The target is the DUF3892 domain-containing protein from Bacteria.

Target sequence: MAHYDVTCINKRGDHYSPHERIQAIGGAGWKHLENDAIARIDRGSDDYTVSRAGRTVRLVVATHQGRRYLRTEPDGVSPDNLLALPECP
Starting binder, the first template: GELSAEELEELRSLLRLLRLMRNMRRYARRHGNRRILRAVRRVERAMREPGFKPFQYYVSVYFFLEDILPEEEFDAIVDQ

Modelled complex:
Amino acid sequence: MAHYDVTCINKRGDHYSPHERIQAIGGAGWKHLENDAIARIDRGSDDYTVSRAGRTVRLVVATHQGRRYLRTEPDGVSPDNLLALPECP
Amino acid sequence: GELSAEELEELRSLLRLLRLMRNMRRYARRHGNRRILRAVRRVERAMREPGFKPFQYYVSVYFFLEDILPEEEFDAIVDQ
């Protein structure tokens, strides 16, 4: 199983809902399209985490109206979320 | 001067957040949902601090609601 530390994302425009905003996730030396990351999680081959402000939260695949997307595991109301990460180069 | 694309996104996020919080208060009072009221109060406290981050809080509240509500009720709150 490969473990990835997610430190950046690429976002679609702000007219997309939060369910649709992620285009890609990335980190040091890597970047994966959302659908590629979803497939890797579904197969159990890869694990993705985000660490901010001393907390580490796992990415999960969720579904809204039949559309699969990436989000963090639930951790209440906090400014430290996946969509808050900086844009990947 | 003119607002940057980033500043415009922050402003739109603030407006979306304020609308969402209004809908959350209405829903929570109607249904006696204390978790949602506590979430609203947390955001209200954060809004009083310098450096408040509207986009980050909007997204966090959005997914918080998805976590605790059935899809139909979630959609009704976020789409109003």
């Amino acid at each position: 199983m490969a473990h990835y530390d997610v430190t950046c994302i690429n976002k679609r425009g702000d007219h997309y809902s939060p369910h649709e905003r992620i285009q890609a996730i990335g980190g040091a030396g890597w970047k994966h399209l959302e659908n590629d990351a979803i497939a890797r999680i579904d197969r159990g081959s890869d694990d993705y985490t985000v660490s901010r402000a001393g907390r580490t939260v796992r990415l999960v695949v969720a579904t809204h109206q039949g559309r699969r997307y990436l989000r963090t595991e639930p951790d209440g109301v906090s400014p430290d979320n996946l969509l808050a990460l900086p844009e990947c180069p | 001067g003119e607002l940057s694309a980033e500043e415009l996104e922050e402003l739109r996020s603030l407006l979306r957040l304020l609308r969402l919080m209004r809908n959350m208060r209405r829903y929570a009072r109607r249904h006696g949902n204390r978790r949602i009221l506590r979430a609203v109060r947390r955001v209200e406290r954060a809004m009083r601090e310098p450096g408040f981050k509207p986009f980050q809080y909007y997204v966090s509240v959005y997914f918080f609601l998805e976590d605790i509500l059935p899809e139909e009720e979630f959609d009704a709150i976020v789409d109003q």

The structures here are computer models, and every effect on binding is a prediction made by scoring those modelled interfaces, not a measurement.

Q: F64 sits in the binder's helix 3 and packs on the target's V77. What follows from the substitution F to N at position 64?

A: The modelled interface deteriorates, so the template stays as it was. N64 makes no steady contact with the target. Elsewhere, the binder's E9 no longer packs on D14, and R42 loses both its packing on V77 and its hydrogen bond to that residue's backbone. A likely reason is that N is smaller and polar, a poor partner for the greasy side chain of V77.

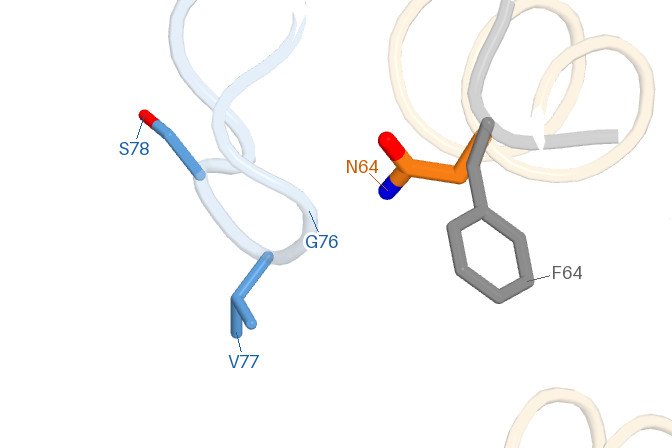
Close-up of F64N, with the old side chain in gray, the new one in orange and the target's G76, V77 and S78 in blue. Dashes in these pictures mark polar contacts in a single prediction; a bond that most other predictions lack is treated as absent in the text.

Q: E66, also in helix 3, hydrogen-bonds to the target's H19 and Y69, packs on H19 and forms a salt bridge with R71. What if this round makes the substitution E to G at position 66?

A: It ranks worse than the template, which is kept. G66 has no steady contact with the target, and all of E66's interactions go. The binder's Q56 also loses its packing on P79 and its backbone hydrogen bond to N81, while Y57 loses its packing on V77. With no side chain, G presumably has nothing to offer H19, Y69 or R71.

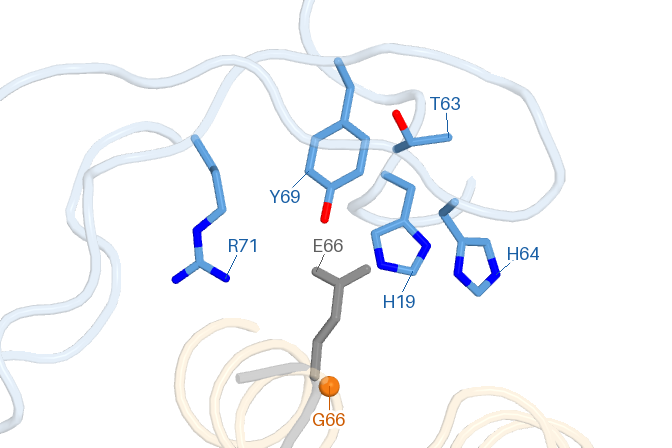
Close-up of E66G beside the target's H19, T63, H64, Y69 and R71.

Q: Move to helix 4, where E71 packs on the target's H64 and hydrogen-bonds to the backbone of Q65, and F74 packs on H19 and H64. What do E to Q at position 71 and F to Y at position 74 do together?

A: Predicted binding is far weaker, and neither substitution is carried forward. The model gives no reliable placement for the pair, so the new contacts can't be read. Q71 lacks the negative charge of E71 and Y74 adds a polar group to the ring; either might matter, but this round can't separate them.

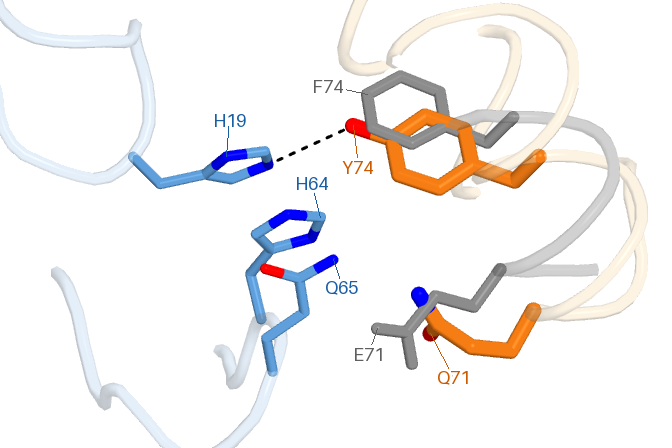
Close-up of E71Q and F74Y, with the target's H19, H64 and Q65.

Q: In the same template, R12 of helix 1 forms a salt bridge with the target's D14, and F63 of helix 3 packs on P18, Y69 and R71. What is the effect of R to G at position 12, F to W at position 63 and F to Y at position 74?

A: Strongly negative, by prediction, and the template is unchanged. The modelled pose is too uncertain to show what replaces the old contacts. G12 can't keep a charge pairing with D14, which may be part of the cost, but the three substitutions share the result.

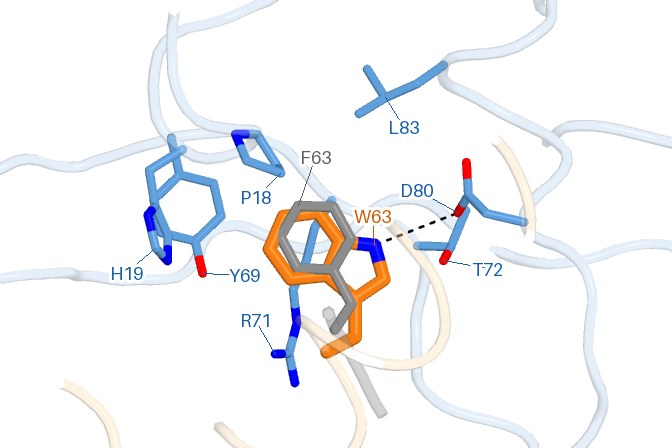
Close-up of F63W, with the target's P18, H19, Y69, R71, T72, D80 and L83.

Q: Y57 in helix 3 packs on the target's V77 and P79, F64 packs on V77, and D75 in helix 4 hydrogen-bonds to H64 and Q65. How does the template fare with Y to Q at position 57, F to I at position 64 and D to Y at position 75?

A: It ranks far worse, and all three are dropped. Again the model is unsure of the arrangement. Y75 has no acidic group to offer H64 and Q65, a plausible loss, though the round doesn't show which substitution does the damage.

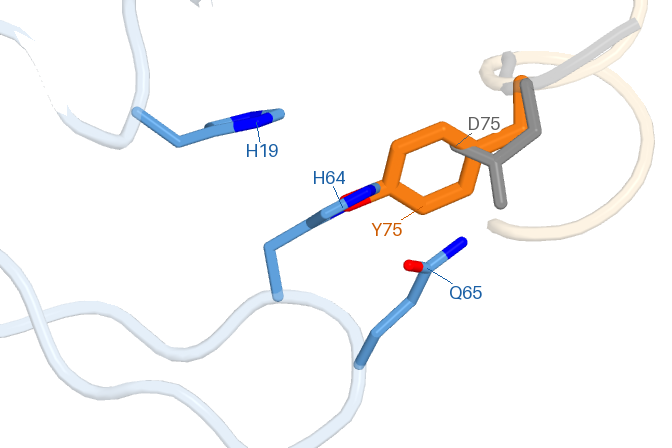
Close-up of D75Y, laid onto the earlier design's pose, near the target's H19, H64 and Q65.

Q: Y62 in helix 3 packs on the target's P18 and H19 and hydrogen-bonds to H19. What does the single substitution Y to F at position 62 do?

A: It is predicted to boost binding, and F62 joins the template. The packing on P18 and H19 remains while the hydrogen bond to H19 goes. The model also loses Q56's packing on P79 and backbone hydrogen bond to N81, and Y57's packing on V77, so the contacts alone don't explain the gain. One inference is that a plain, nonpolar ring suits this spot better than one with a polar group.

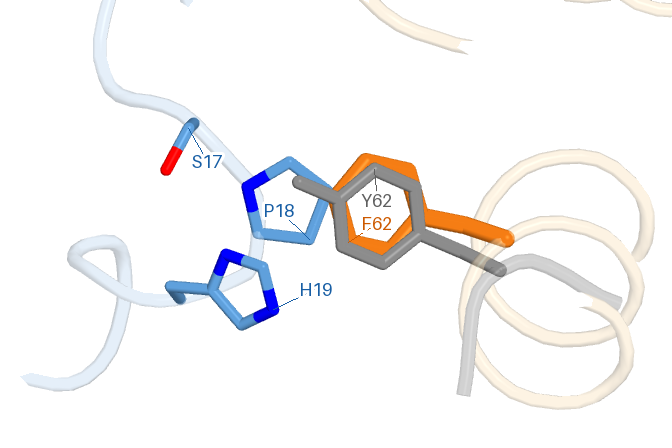
Close-up of Y62F against the target's S17, P18 and H19.

Q: With F62 in place, turn to two acids. E9 in helix 1 packs on the target's D14, a like charge, but also forms a salt bridge with R21; E66 has the contacts described earlier. What do E to Q at position 9 and E to Q at position 66 bring?

A: The modelled interface improves, and the template now carries Q9 and Q66 as well as F62. Q9 only grazes D14 and gives up the salt bridge with R21. Q66 keeps its hydrogen bonds to H19 and Y69 and its packing on H19, losing only the salt bridge with R71. Removing the like charge near D14 may help, but the two substitutions are not tested apart.

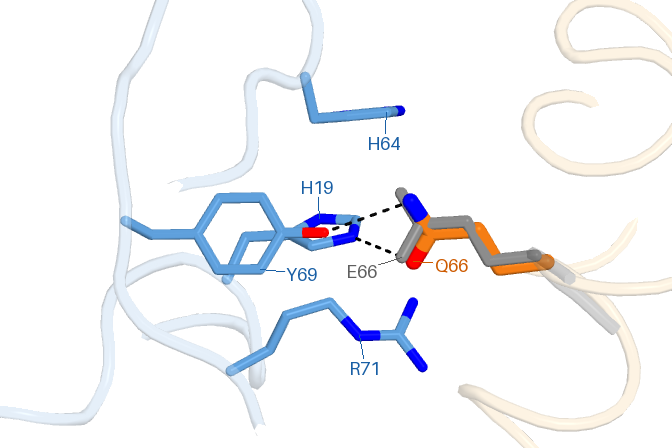
Close-up of E66Q, with the target's H19, H64, Y69 and R71.

Q: In this template V59 packs on the target's L83, F62 on P18 and H19, and E71 on H64. What happens with V to L at position 59, F to H at position 62 and E to T at position 71?

A: Predicted binding is far weaker, so the template stands. No trustworthy pose emerges. H62 is more polar than F62, which may suit P18 less well, but the blame can't be divided among the three.

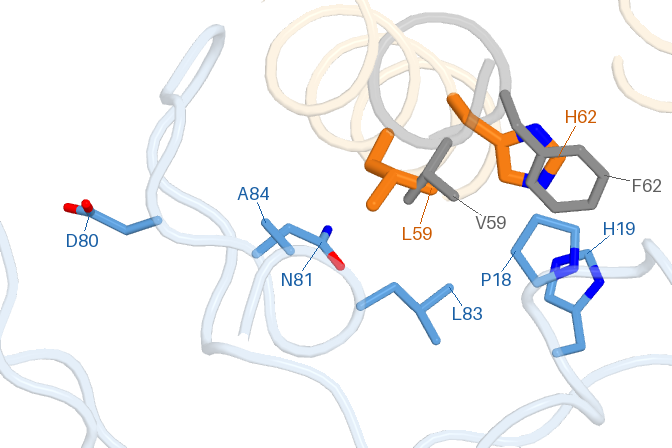
Close-up of V59L and F62H, with the target's P18, H19, D80, N81, L83 and A84.

Q: Suppose the acids return, Q to E at position 9 and Q to E at position 66, along with K to D at position 53, a loop residue without steady target contact. Where does that leave the design?

A: Far worse than the template, which keeps Q9, K53 and Q66. Yet E9 regains its packing on D14 and its salt bridge with R21, while E66 holds the same contacts as Q66 and D53 touches nothing steadily. The listed contacts don't explain the drop. Added negative charge is a possible cause, shared by all three substitutions.

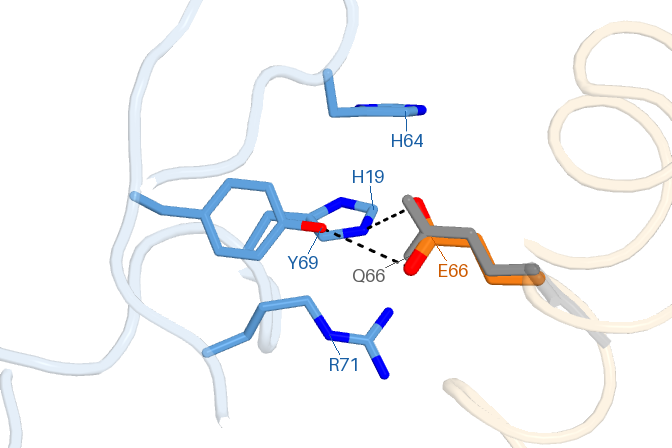
Close-up of Q66E, with the target's H19, H64, Y69 and R71.

Q: What if the round combines Q to N at position 9, F to L at position 62 and E to H at position 71?

A: The predicted effect is strongly negative, and none is kept. Before the change, Q9 grazes the target's D14, F62 packs on P18 and H19, and E71 packs on H64; afterwards the model has no dependable answer. L62 is greasy but not aromatic, so the loss of the ring may count, with the other two substitutions equally under suspicion.

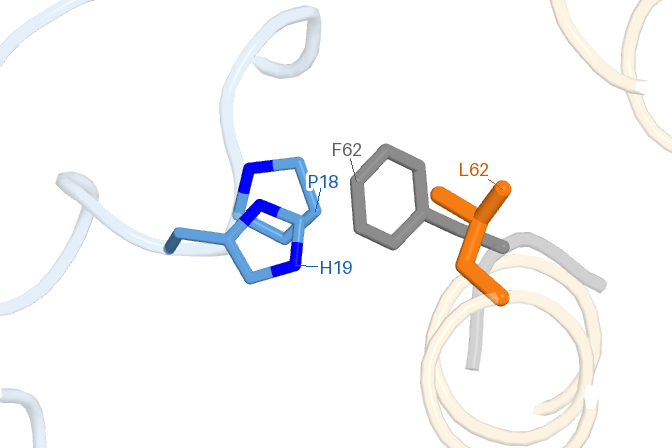
Close-up of F62L beside the target's P18 and H19.

Q: Can polar contacts be bought back? Try F to Y at position 62, Q to E at position 66 and E to R at position 44, a helix 2 residue with no steady target contact.

A: The contacts return, but the design ranks far worse and the template is unchanged. Y62 packs on the target's P18 and H19 and regains its hydrogen bond to H19; E66 keeps its other contacts and regains the salt bridge with R71. R44 still makes no steady contact. Nothing in this list accounts for the fall, though Y62 again puts a polar group where the plain ring of F62 had been.

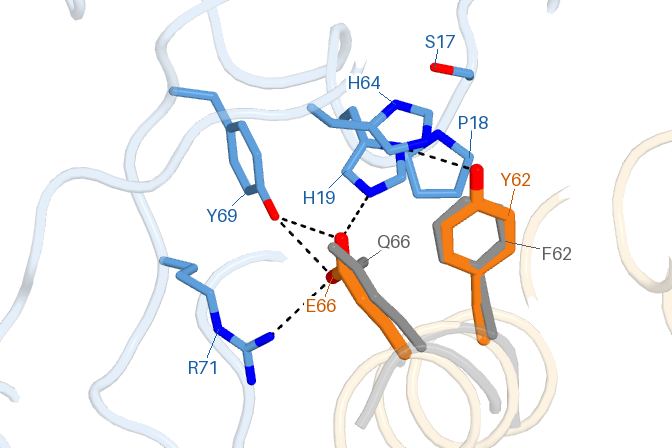
Close-up of F62Y and Q66E, with the target's S17, P18, H19, H64, Y69 and R71.

Q: Q9 grazes the target's D14, Q56 in helix 3 packs on A84, and S60 in the same helix just reaches P79. What do Q to R at position 9, Q to L at position 56 and S to Y at position 60 do?

A: Together they are predicted to strengthen binding, and all three enter the template beside F62 and Q66. R9 still only grazes D14, and L56 still packs on A84. Y60 now packs on P79, and R16 in helix 1 gains a salt bridge with D14. The larger, aromatic Y60 plausibly gives P79 more to pack against, but the gain belongs to the set.

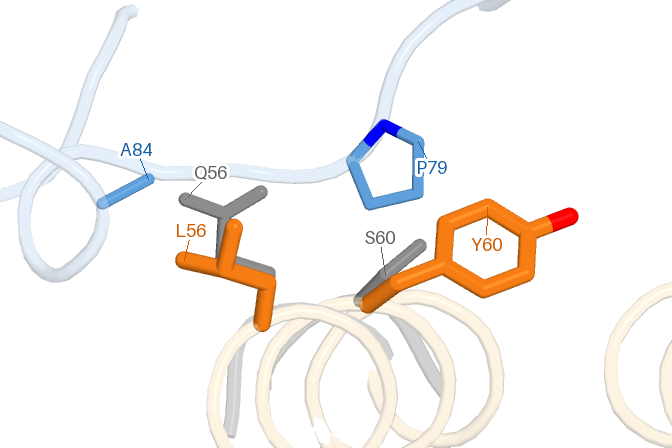
Close-up of Q56L and S60Y, with the target's P79 and A84.

Q: In the updated template, F64 only just reaches the target's P79, while E71 packs on H64. What is the result of F to H at position 64 and E to R at position 71?

A: The modelled interface deteriorates badly, and both substitutions are left out. The new placement is not reliable enough to interpret. R71 reverses the charge beside H64 and Q65, a reasonable suspect, but H64 on the binder changes at the same time.

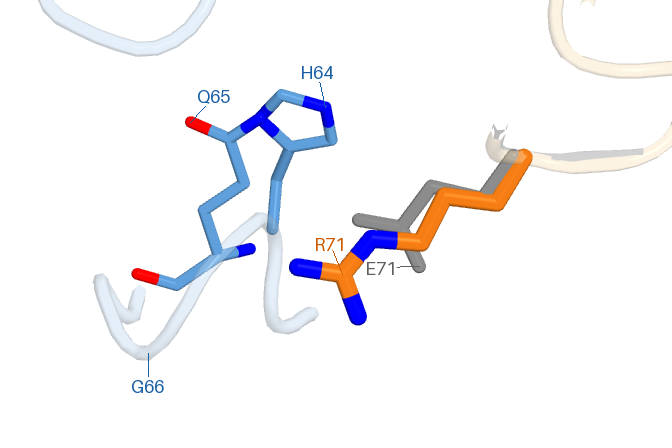
Close-up of E71R, laid onto the earlier design's pose, near the target's H64, Q65 and G66.

Q: D67 in helix 3 forms a salt bridge with the target's R71. What does D to W at position 67 do on its own?

A: It is predicted to diminish binding by a large margin, so D67 stays. The model settles on no clear pose. Because this is the only substitution, the result points at position 67 itself: W is bulky and uncharged, and can't replace the salt bridge with R71.

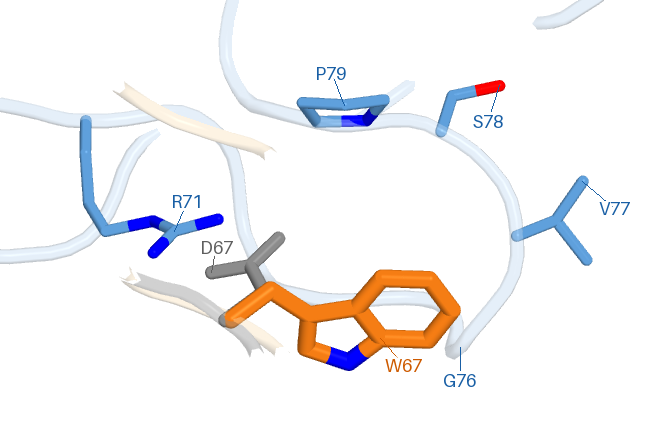
Close-up of D67W, laid onto the earlier design's pose, with the target's R71, G76, V77, S78 and P79.

Q: R12 pairs with the target's D14, L56 packs on A84, and F63 packs on P18, H19 and D80. How does the design rank after R to S at position 12, L to E at position 56 and F to Y at position 63?

A: Far worse, and the template holds. No contacts can be read with confidence. S12 lacks the charge to pair with D14, and E56 sets a charge where a greasy side chain met A84; either could hurt, and the round doesn't say which does.

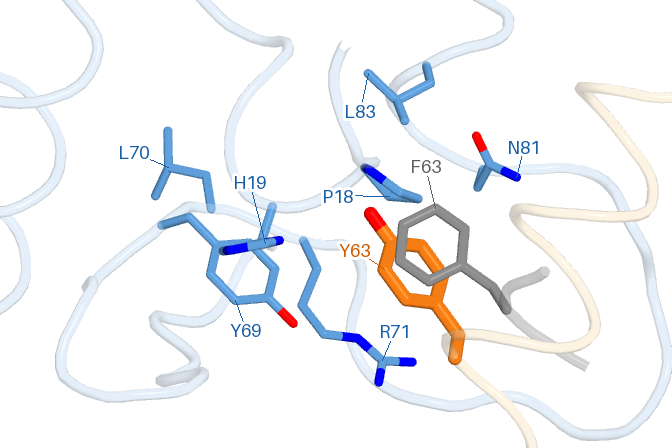
Close-up of F63Y, with the target's P18, H19, Y69, L70, R71, N81 and L83.

Q: R16 forms a salt bridge with the target's D14 and hydrogen-bonds to its backbone; F55 in helix 3 packs on K11, R21 and L83; Q66 serves H19 and Y69. What comes of R to L at position 16, F to M at position 55 and Q to Y at position 66?

A: Predicted binding weakens greatly, and all three are discarded. The pose is again unclear. L16 can't form the salt bridge with D14, a probable cost, but three useful residues change at once.

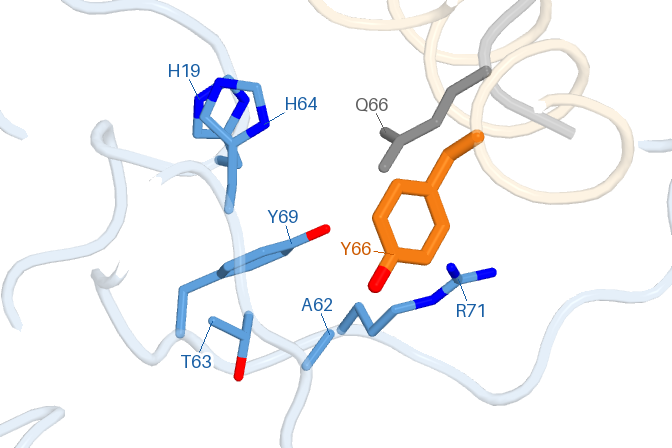
Close-up of Q66Y, with the target's H19, A62, T63, H64, Y69 and R71.

Q: What if both new side chains are aromatic, F to Y at position 55 and Q to F at position 66?

A: The design ranks far worse, although here the contacts are visible. Y55 gains a hydrogen bond to the target's R21 and still packs on R21 and L83, but leaves K11. F66 packs on H64 and loses the hydrogen bonds to H19 and Y69. F63 gains packing on R71, while R16 loses its salt bridge with D14. The nonpolar F66 can't replace Q66's hydrogen bonds, which may explain part of the drop. The template remains.

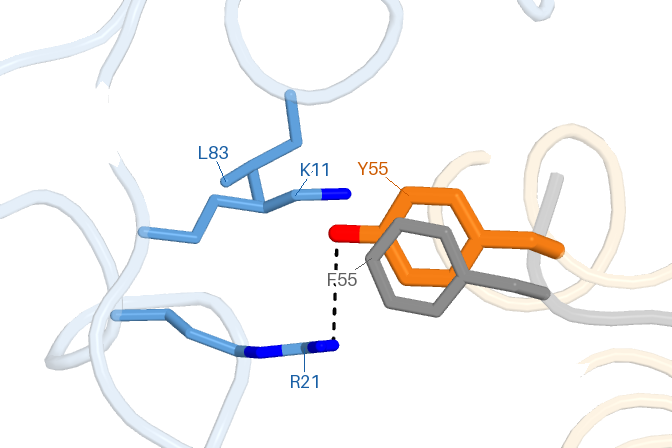
Close-up of F55Y, with the target's K11, R21 and L83.

Q: Y60 packs on the target's P79, and F63 on P18, H19 and D80. What do Y to R at position 60 and F to Y at position 63 do?

A: The predicted effect is strongly negative, and neither is adopted. The model offers no confident arrangement. R60 exchanges an aromatic ring for a charged chain, perhaps a poorer match for P79, but F63 changes too.

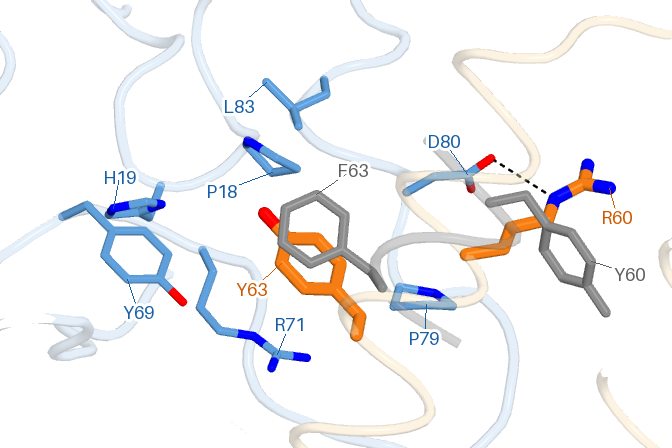
Close-up of Y60R and F63Y, with the target's P18, H19, Y69, R71, P79, D80 and L83.

Q: Which design stands at the end?

A: The template with R9, L56, Y60, F62 and Q66, which ranks far better than the starting binder.

Final binder: GELSAEELRELRSLLRLLRLMRNMRRYARRHGNRRILRAVRRVERAMREPGFKPFLYYVYVFFFLQDILPEEEFDAIVDQ

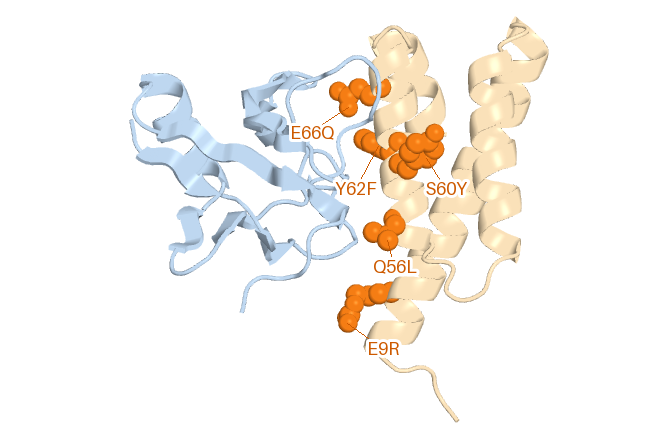
The whole final complex, with the target in pale blue, the binder in pale orange and the side chains that differ from the start as orange spheres.

Q: What, then, does this target want from a binder?

A: The predictions favor a greasy, aromatic face on helix 3. F62 belongs against the target's P18 and H19; the step from Y to F is the clearest gain, tested alone, while H, L and a return to Y all fail in company. F63 beside it and F55 near L83 are best left as F, though their replacements are never tried singly. Y60 suits P79 and L56 suits A84, with the same caution. At position 64, N alone is worse than F, and I and H fare no better in combinations.

Around this face, polar residues need to match their partners. Position 66 wants a side chain that can hydrogen-bond to H19 and Y69: Q does this in the best design, and G alone is harmful. D67, facing R71, should keep its acid, since W alone is strongly unfavorable. R12 and R16 offer positive charge to D14, and position 9 does well with Q or R in the improving rounds. On helix 4, E71, F74 and D75 are best kept near H19, H64 and Q65; every round that alters them ranks far worse, always with other changes present.

What to avoid is losing the matched charges, or putting polar groups where a plain ring packs. Nor should contacts simply be counted: some rounds regain hydrogen bonds or salt bridges and still rank far worse.